An arginine on one strand of a pentapeptide repeat protein from Catenulispora marks this binding site. Around it lies a patch of valine, leucine and isoleucine, flanked by acidic and basic residues. The binder is a 63-residue miniprotein whose first two helices face this surface. All structures and binding effects described here come from computation rather than measurement.

Target sequence: MISMPSSQPIPPARPDLPPLAELAPLDSRVRDEGQYEYQRVSEVSWDDVFASHARFSQCLLAEVTVVGGEWSKTTFADVRLEDSRLLGPDLSASHWRDTELVRGIASGVQWHDADVRRVHFDQVKLDAVNFRGAALTDVVFTDCLLREADFGGAKLTRVRFPGCTFEEADFSRAKLADVDLRGARLHFKAGLDALRGATIDGGQLVELAPAIAAHLGLRIG

Starting binder: DKVLEQFVAKYMELDDKLAASGLSKEQKDDKRKQVVKVMLAQMRGKISDEEAFRQVREIFAQV

Backbone model:
């Protein structure tokens, strides 16, 4: 009997956050170029705020609802977002590192041209998120729904999707390096040819067969 | 905030409805933007809660 070792995805290290008691409540207004360090916030709504070029570092954002707003080029470093809802904010060209998003919703979020490094999305519903042209490096999506996620032209390096469900995902012109799709339910709208070099298992091959056949122009009788 | 939670619930319902629709990506994006705009108008006091949810129902009817 030959036993093959198994490997399991390892999420990025958790954010470097001080204990909760050492985080001051964030009670100042979120604004352009704002700098927020060692802060916590709970149960707030940020509605159509202008927060371009802002920076959150070593912060806990719990039960935050973001509705629209201009968040372009904002940085999140050593941040934990939990049980939060991102409804249509413009987070284009934002920078994310050493951060985790745990539970909650990101719907209609603009993340195009974002730089995402060492990030863990854990149990997040990602509906119609726009990652076009984004760079994702050392990212894990665990138990996420990625419905109509758009990775068009994105660069993914060392990215994993354990327990995820893709529905109508678009990978057109994406560049993948060390991307592991095992553990996910796969349903792609476009970009099958861009999955070059991604890892799948045998069950996923069967799941993708109709899409591959259609992509190749095969007629099934 | 009760009104905020109602909007979040409606937005999630919209996501499900759009996913099941035959609308194009651009049409779906537009519907999401319309709901966000209504939500923001209510939060700013420009329209009443009742009027905001009426407008949301009209958007849903187009999906």
């Amino acid at each position: 009997m030959i036993s093959m070792p198994s490997s399991q995805p390892i999420p990025p290290a958790r954010p470097d956050l001080p204990p909760l008691a050492e985080l001051a409540p964030l009670d100042s207004r979120v604004r352009d170029e704002g700098q927020y360090e060692y802060q916590r916030v709970s149960e707030v709504s940020w509605d159509d705020v202008f927060a371009s070029h802002a920076r959150f570092s070593q912060c806990l954002l719990a039960e935050v609802t973001v509705v629209g707003g201009e968040w372009s080029k904002t940085t999140f470093a050593d941040v934990r977002l939990e049980d939060s809802r991102l409804l249509g904010p413009d987070l284009s060209a934002s920078h994310w590192r050493d951060t985790e998003l745990v539970r909650g919703i990101a719907s209609g979020v603009q993340w195009h041209d974002a730089d995402v490094r060492r990030v863990h999305f854990d149990q997040v519903k990602l509906d119609a998120v726009n990652f076009r042209g984004a760079a994702l490096t050392d990212v894990v999506f665990t138990d996420c729904l990625l419905r109509e996620a758009d990775f068009g032209g994105a660069k993914l390096t060392r990215v994993r999707f354990p327990g995820c469900t893709f529905e109508e995902a678009d990978f057109s012109r994406a560049k993948l390096a060390d991307v592991d799709l095992r553990g996910a339910r796969l349903h792609f709208k476009a970009g099958l040819d861009a999955l070059r070099g991604a890892t799948i298992d045998g069950g996923q091959l069967v799941e993708l067969a109709p899409a591959i056949a259609a992509h190749l122009g095969l007629r099934i009788g | 905030d009760k009104v905020l939670e109602q909007f979040v619930a409606k937005y999630m319902e919209l996501d499900d409805k759009l996913a099941a629709s035959g609308l194009s990506k651009e049409q779906k994006d537009d519907k999401r933007k319309q709901v966000v705009k209504v939500m923001l108008a209510q939060m700013r006091g420009k329209i009443s809660d009742e009027e905001a949810f009426r407008q949301v129902r009209e958007i849903f009817a187009q999906v």

Each variant is made from the best binder so far, the incumbent, and compared with it.

The first variant, R32K, changes a helix 2 arginine that only grazes target S107, G108, D127, A128 and E148. Owing to this change, the complex is predicted to weaken sharply. No reliable binding pose emerges, and such faint starting contacts do not explain so large a loss.

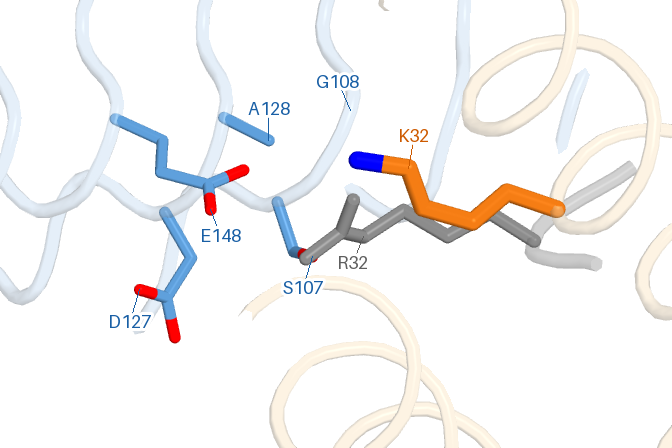
R32K beside target S107, D127, A128 and E148, with the old side chain gray, the new one orange and target residues blue. Throughout, dashed lines are the polar contacts of just the one model drawn; the text counts only contacts that most of the models share.

Y11F and D15P come together in helix 1. Y11 rests against target L87 and S107 and hydrogen-bonds to the S107 backbone, while D15 hydrogen-bonds to S107 and touches target D127. For this variant, predicted affinity declines steeply. The binder cannot be placed with confidence. Proline may disrupt the helix, but its effect cannot be separated from losing the tyrosine hydroxyl.

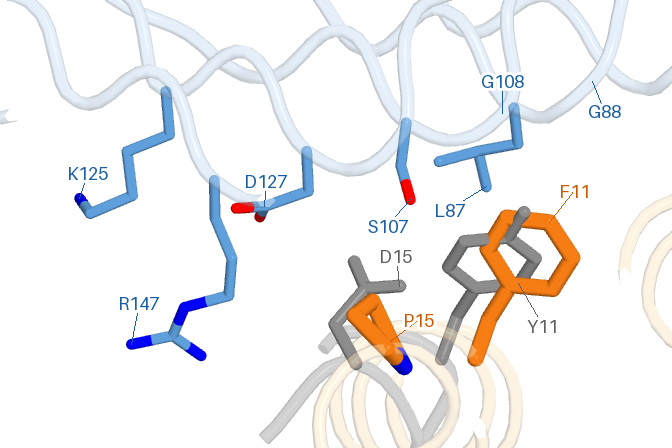
Y11F and D15P with target L87, S107 and D127.

V36H replaces a helix 2 valine that brushes target V67, G68 and L87. Note that it lowers predicted affinity. The histidine settles against V67 and binder F7 reaches L87, but binder Y11 loses its hydrogen bond to the target backbone. The bulkier ring may shift how the helices sit.

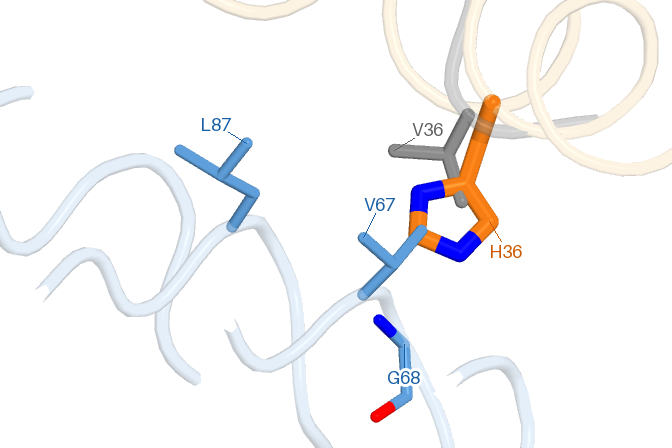
V36H with target V67, G68 and L87.

E5Y changes the helix 1 glutamate that forms a salt bridge with target R85. Owing to E5Y, the modelled complex weakens greatly. No dependable pose remains, plausibly because tyrosine cannot supply the negative charge that pairs with the arginine.

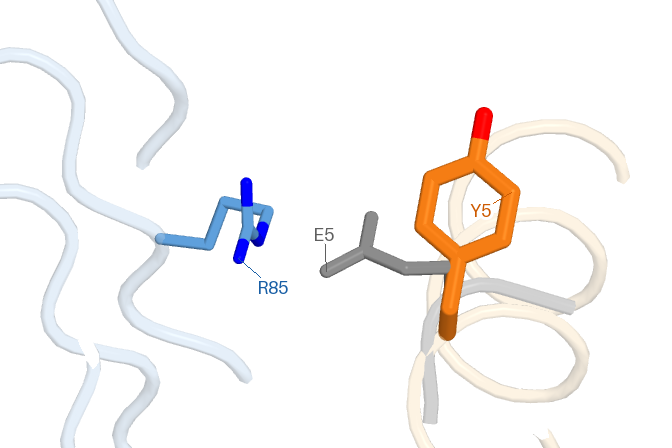
E5Y with target R85.

The next variant combines V8D and D15N in helix 1, where V8 leans on target R85 and D15 meets target S107 and D127. Its computed affinity falls a long way, and its placement is uncertain. Burying a charge at position 8 could be costly, though neither change is isolated.

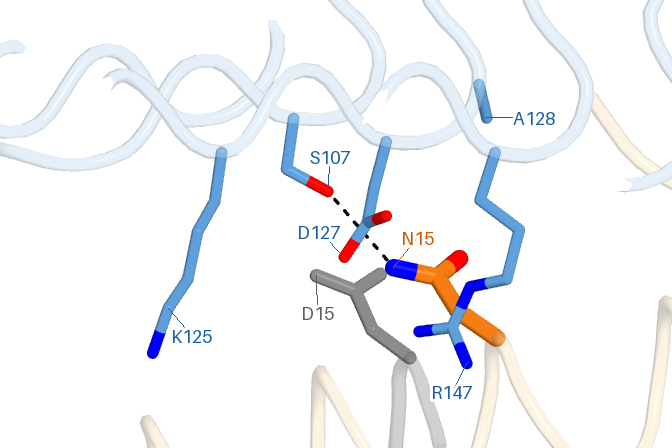
D15N with target S107, K125 and D127.

K28M changes the helix 2 lysine that forms a salt bridge with target E148. Note that this greatly weakens predicted affinity. There is no trustworthy pose to inspect, but methionine offers similar length without charge, which suggests that the charge matters.

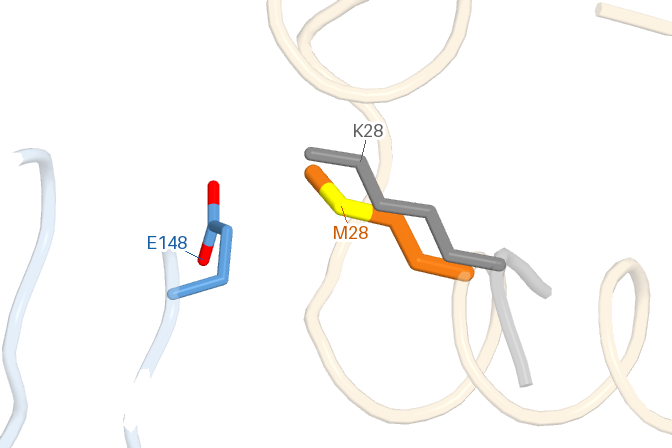
K28M with target E148.

E5Q and L40F alter the partner of target R85 and a helix 2 leucine lying against target D47, D48 and V67. Owing to the pair, the complex is expected to be much weaker. The binder finds no well-defined position. The lost charge, the bulky ring or both could be responsible.

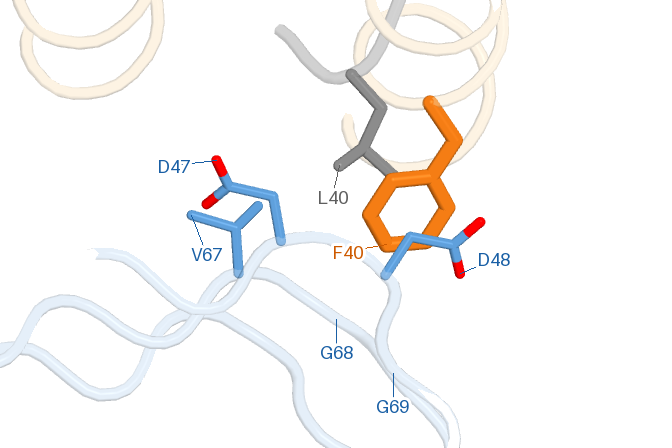
L40F with target D47, D48 and V67.

D15A trims the aspartate that hydrogen-bonds to target S107 and presses against target D127. For this variant, predicted affinity improves greatly, and it becomes the incumbent. A15 only skims target D127 and R147. Binder M12 gains contact with target K125, and the hydrogen bond from binder Y11 moves from the backbone of S107 to its side chain. Relieving repulsion between two aspartates probably outweighs the lost bond, and alanine suits a helix. Proline and asparagine also remove the charge, but both are poorer helix formers and each comes with a second change.

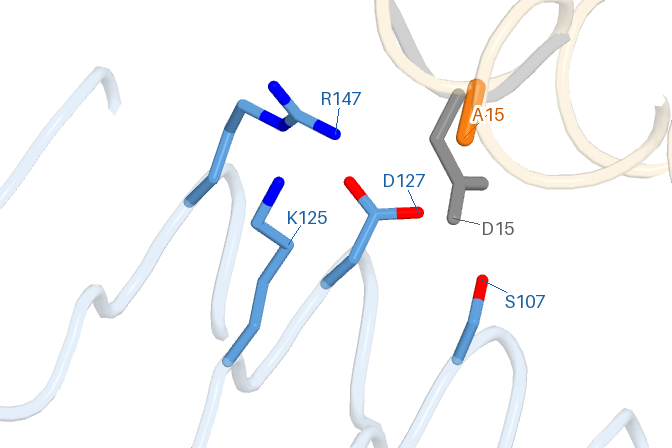
D15A with target S107, K125, D127 and R147.

With A15 carried forward, E5D and K28G alter the residues that form salt bridges with target R85 and E148, respectively. Note that together they sharply reduce predicted affinity. D5 keeps its bridge, whereas G28 makes no lasting contact. Binder R32 now pairs with target D127 and E148 and touches A128, without making up the loss. Losing the lysine is a likely cause, though the shorter acid may contribute.

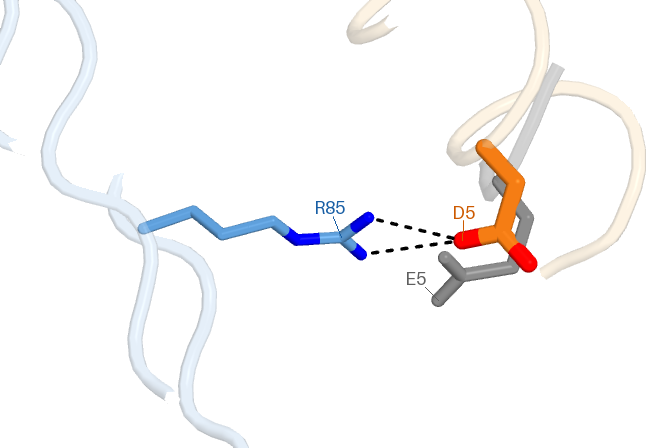
E5D with target R85.

K28N alone replaces that lysine, which both lies against target E148 and pairs with its charge. Owing to K28N, the predicted complex weakens greatly. Asparagine scarcely reaches E148, and binder R32 again engages target D127, A128 and E148. Taken with methionine and glycine, this suggests that position 28 needs both reach and positive charge.

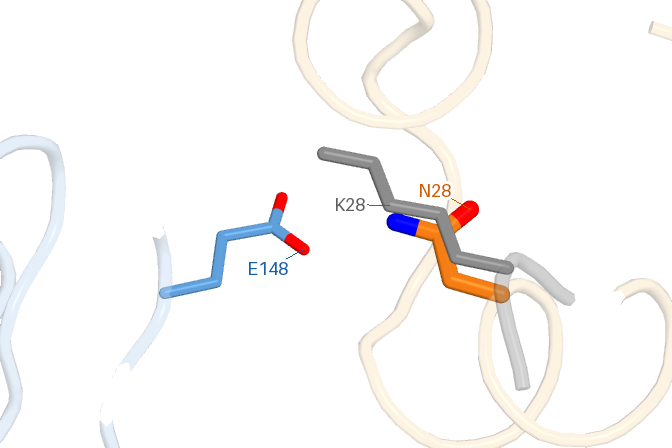
K28N with target E148.

V8Q and M43N change the valine against target R85 and a helix 2 methionine against target D47 and V67. For this variant, computed affinity drops steeply, leaving no credible pose. Both changes put polar amides where nonpolar side chains fit, so either may be at fault.

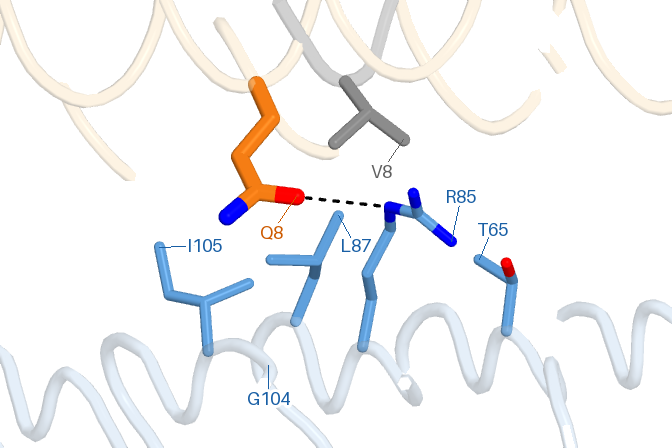
V8Q with target T65, R85, L87 and I105.

K10L and L40I change a helix 1 lysine with no lasting target contact and the leucine against target D47, D48 and V67. Note that the pair improves predicted affinity, so both changes join the incumbent. L10 also stays clear of the target. I40 keeps D48 and V67 but releases D47, while binder R44 gains a salt bridge to D47 and hydrogen bonds to the backbones of D47 and D48. Isoleucine may leave the arginine room to settle, although L10 could help indirectly and neither change is tested alone.

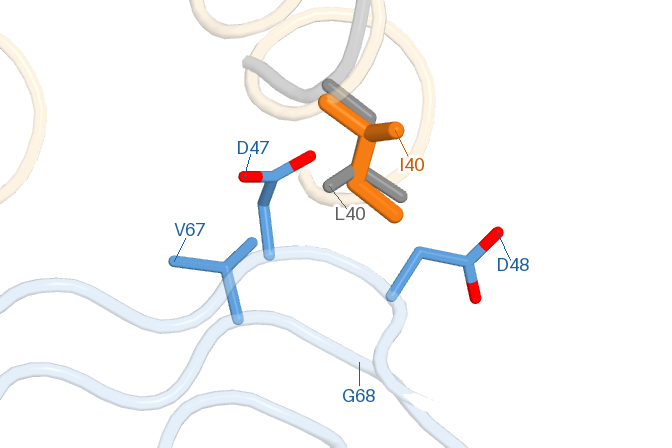
L40I with target D47, D48 and V67.

R32L replaces the arginine that, in this incumbent, rests on target A128. Owing to R32L, the modelled complex becomes much weaker. Leucine only brushes target S107 and A128, and binder K25 picks up target D150. A shorter, nonpolar side chain probably suits the acidic surroundings poorly.

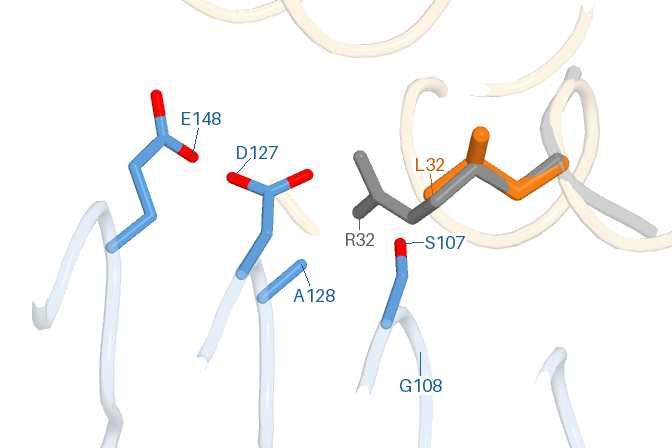
R32L with target S107, D127, A128 and E148.

Y11F and R32K change the tyrosine that covers target L87 and hydrogen-bonds to S107, along with the arginine on target A128. For this variant, predicted affinity declines. F11 keeps the ring contacts but lacks the hydrogen bond, and K32 trades A128 for a salt bridge with target D127. The earlier loss with R32K alone suggests that arginine offers more than charge, perhaps its broad, flat tip, though the missing hydroxyl may also count.

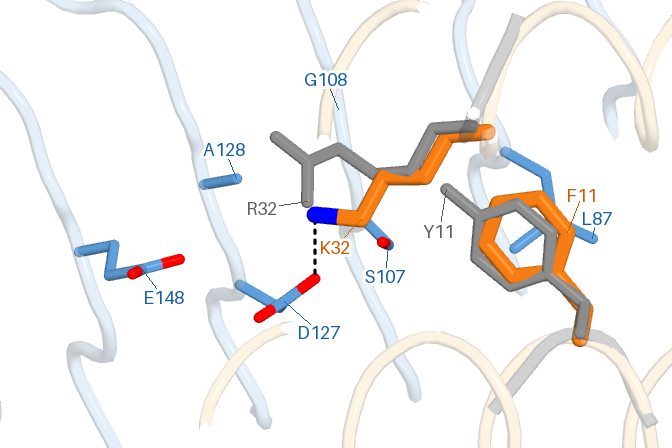
Y11F and R32K with target L87, S107, D127 and A128.

F60I changes a helix 3 residue with no persistent target contact. Note that it leaves predicted affinity about as it is, so the incumbent stays. Isoleucine is likewise away from the target, which probably explains the tolerance, although binder Y11 gains a hydrogen bond to the backbone of target S107.

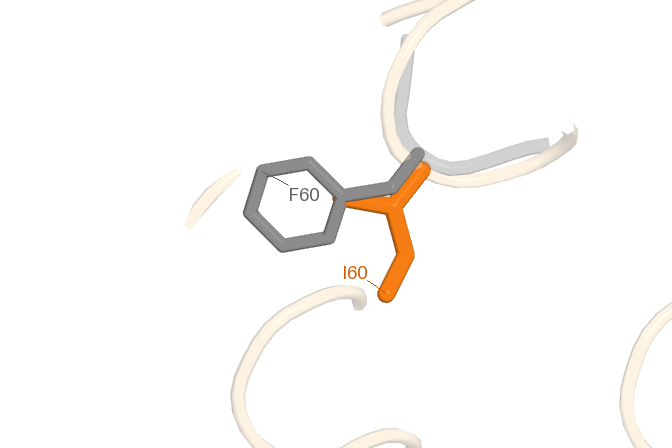
F60I, with no target residue close enough to draw.

K2P changes a lysine at the start of helix 1 that does not engage the target. With K2P, the complex is predicted to hold about as before, and the change is not kept. Proline makes no steady contact either, and binder Y11 again gains that backbone bond. A helix's first turn generally accepts proline more readily than its middle, which may explain the result.

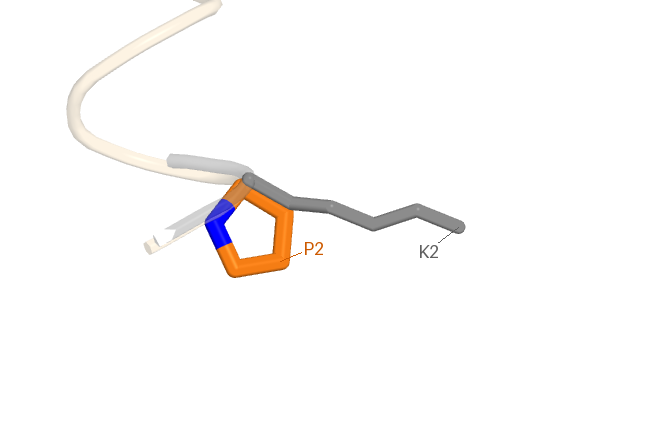
K2P, with no target residue near enough to show.

The best design carries K10L, D15A and L40I, and is predicted to bind far better than the start, with a confidently modelled interface.

Final binder: DKVLEQFVALYMELADKLAASGLSKEQKDDKRKQVVKVMIAQMRGKISDEEAFRQVREIFAQV

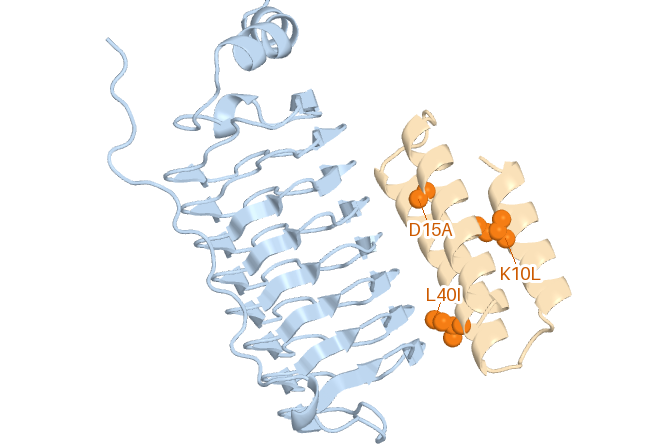
The final complex, with the target pale blue, the binder pale orange and the side chains at K10L, D15A and L40I as orange spheres.

Along binder helix 1, the predictions favor an acid at position 5 for target R85, a nonpolar valine at 8 beside it, and tyrosine at 11 over target L87 and S107, though 8 and 11 are only changed in pairs. The clearest gain comes from small, neutral alanine at 15, opposite target D127. Binder L4, M12, D16 and A19 add contacts with target T65, I105, K125 and R147, but are never varied.

Along helix 2, the predictions favor lysine at 28 for target E148 and arginine at 32 by target A128. Binder M39, I40 and M43 form a nonpolar cover over target V67, with I40 supported only alongside L10, and binder R44 holds target D47 and D48. The predictions argue against placing an acid opposite target D127, removing the charge from binder positions 5, 28 or 32, and putting histidine at 36. Less certainly, they also disfavor polar side chains at the nonpolar contacts and proline in mid-helix.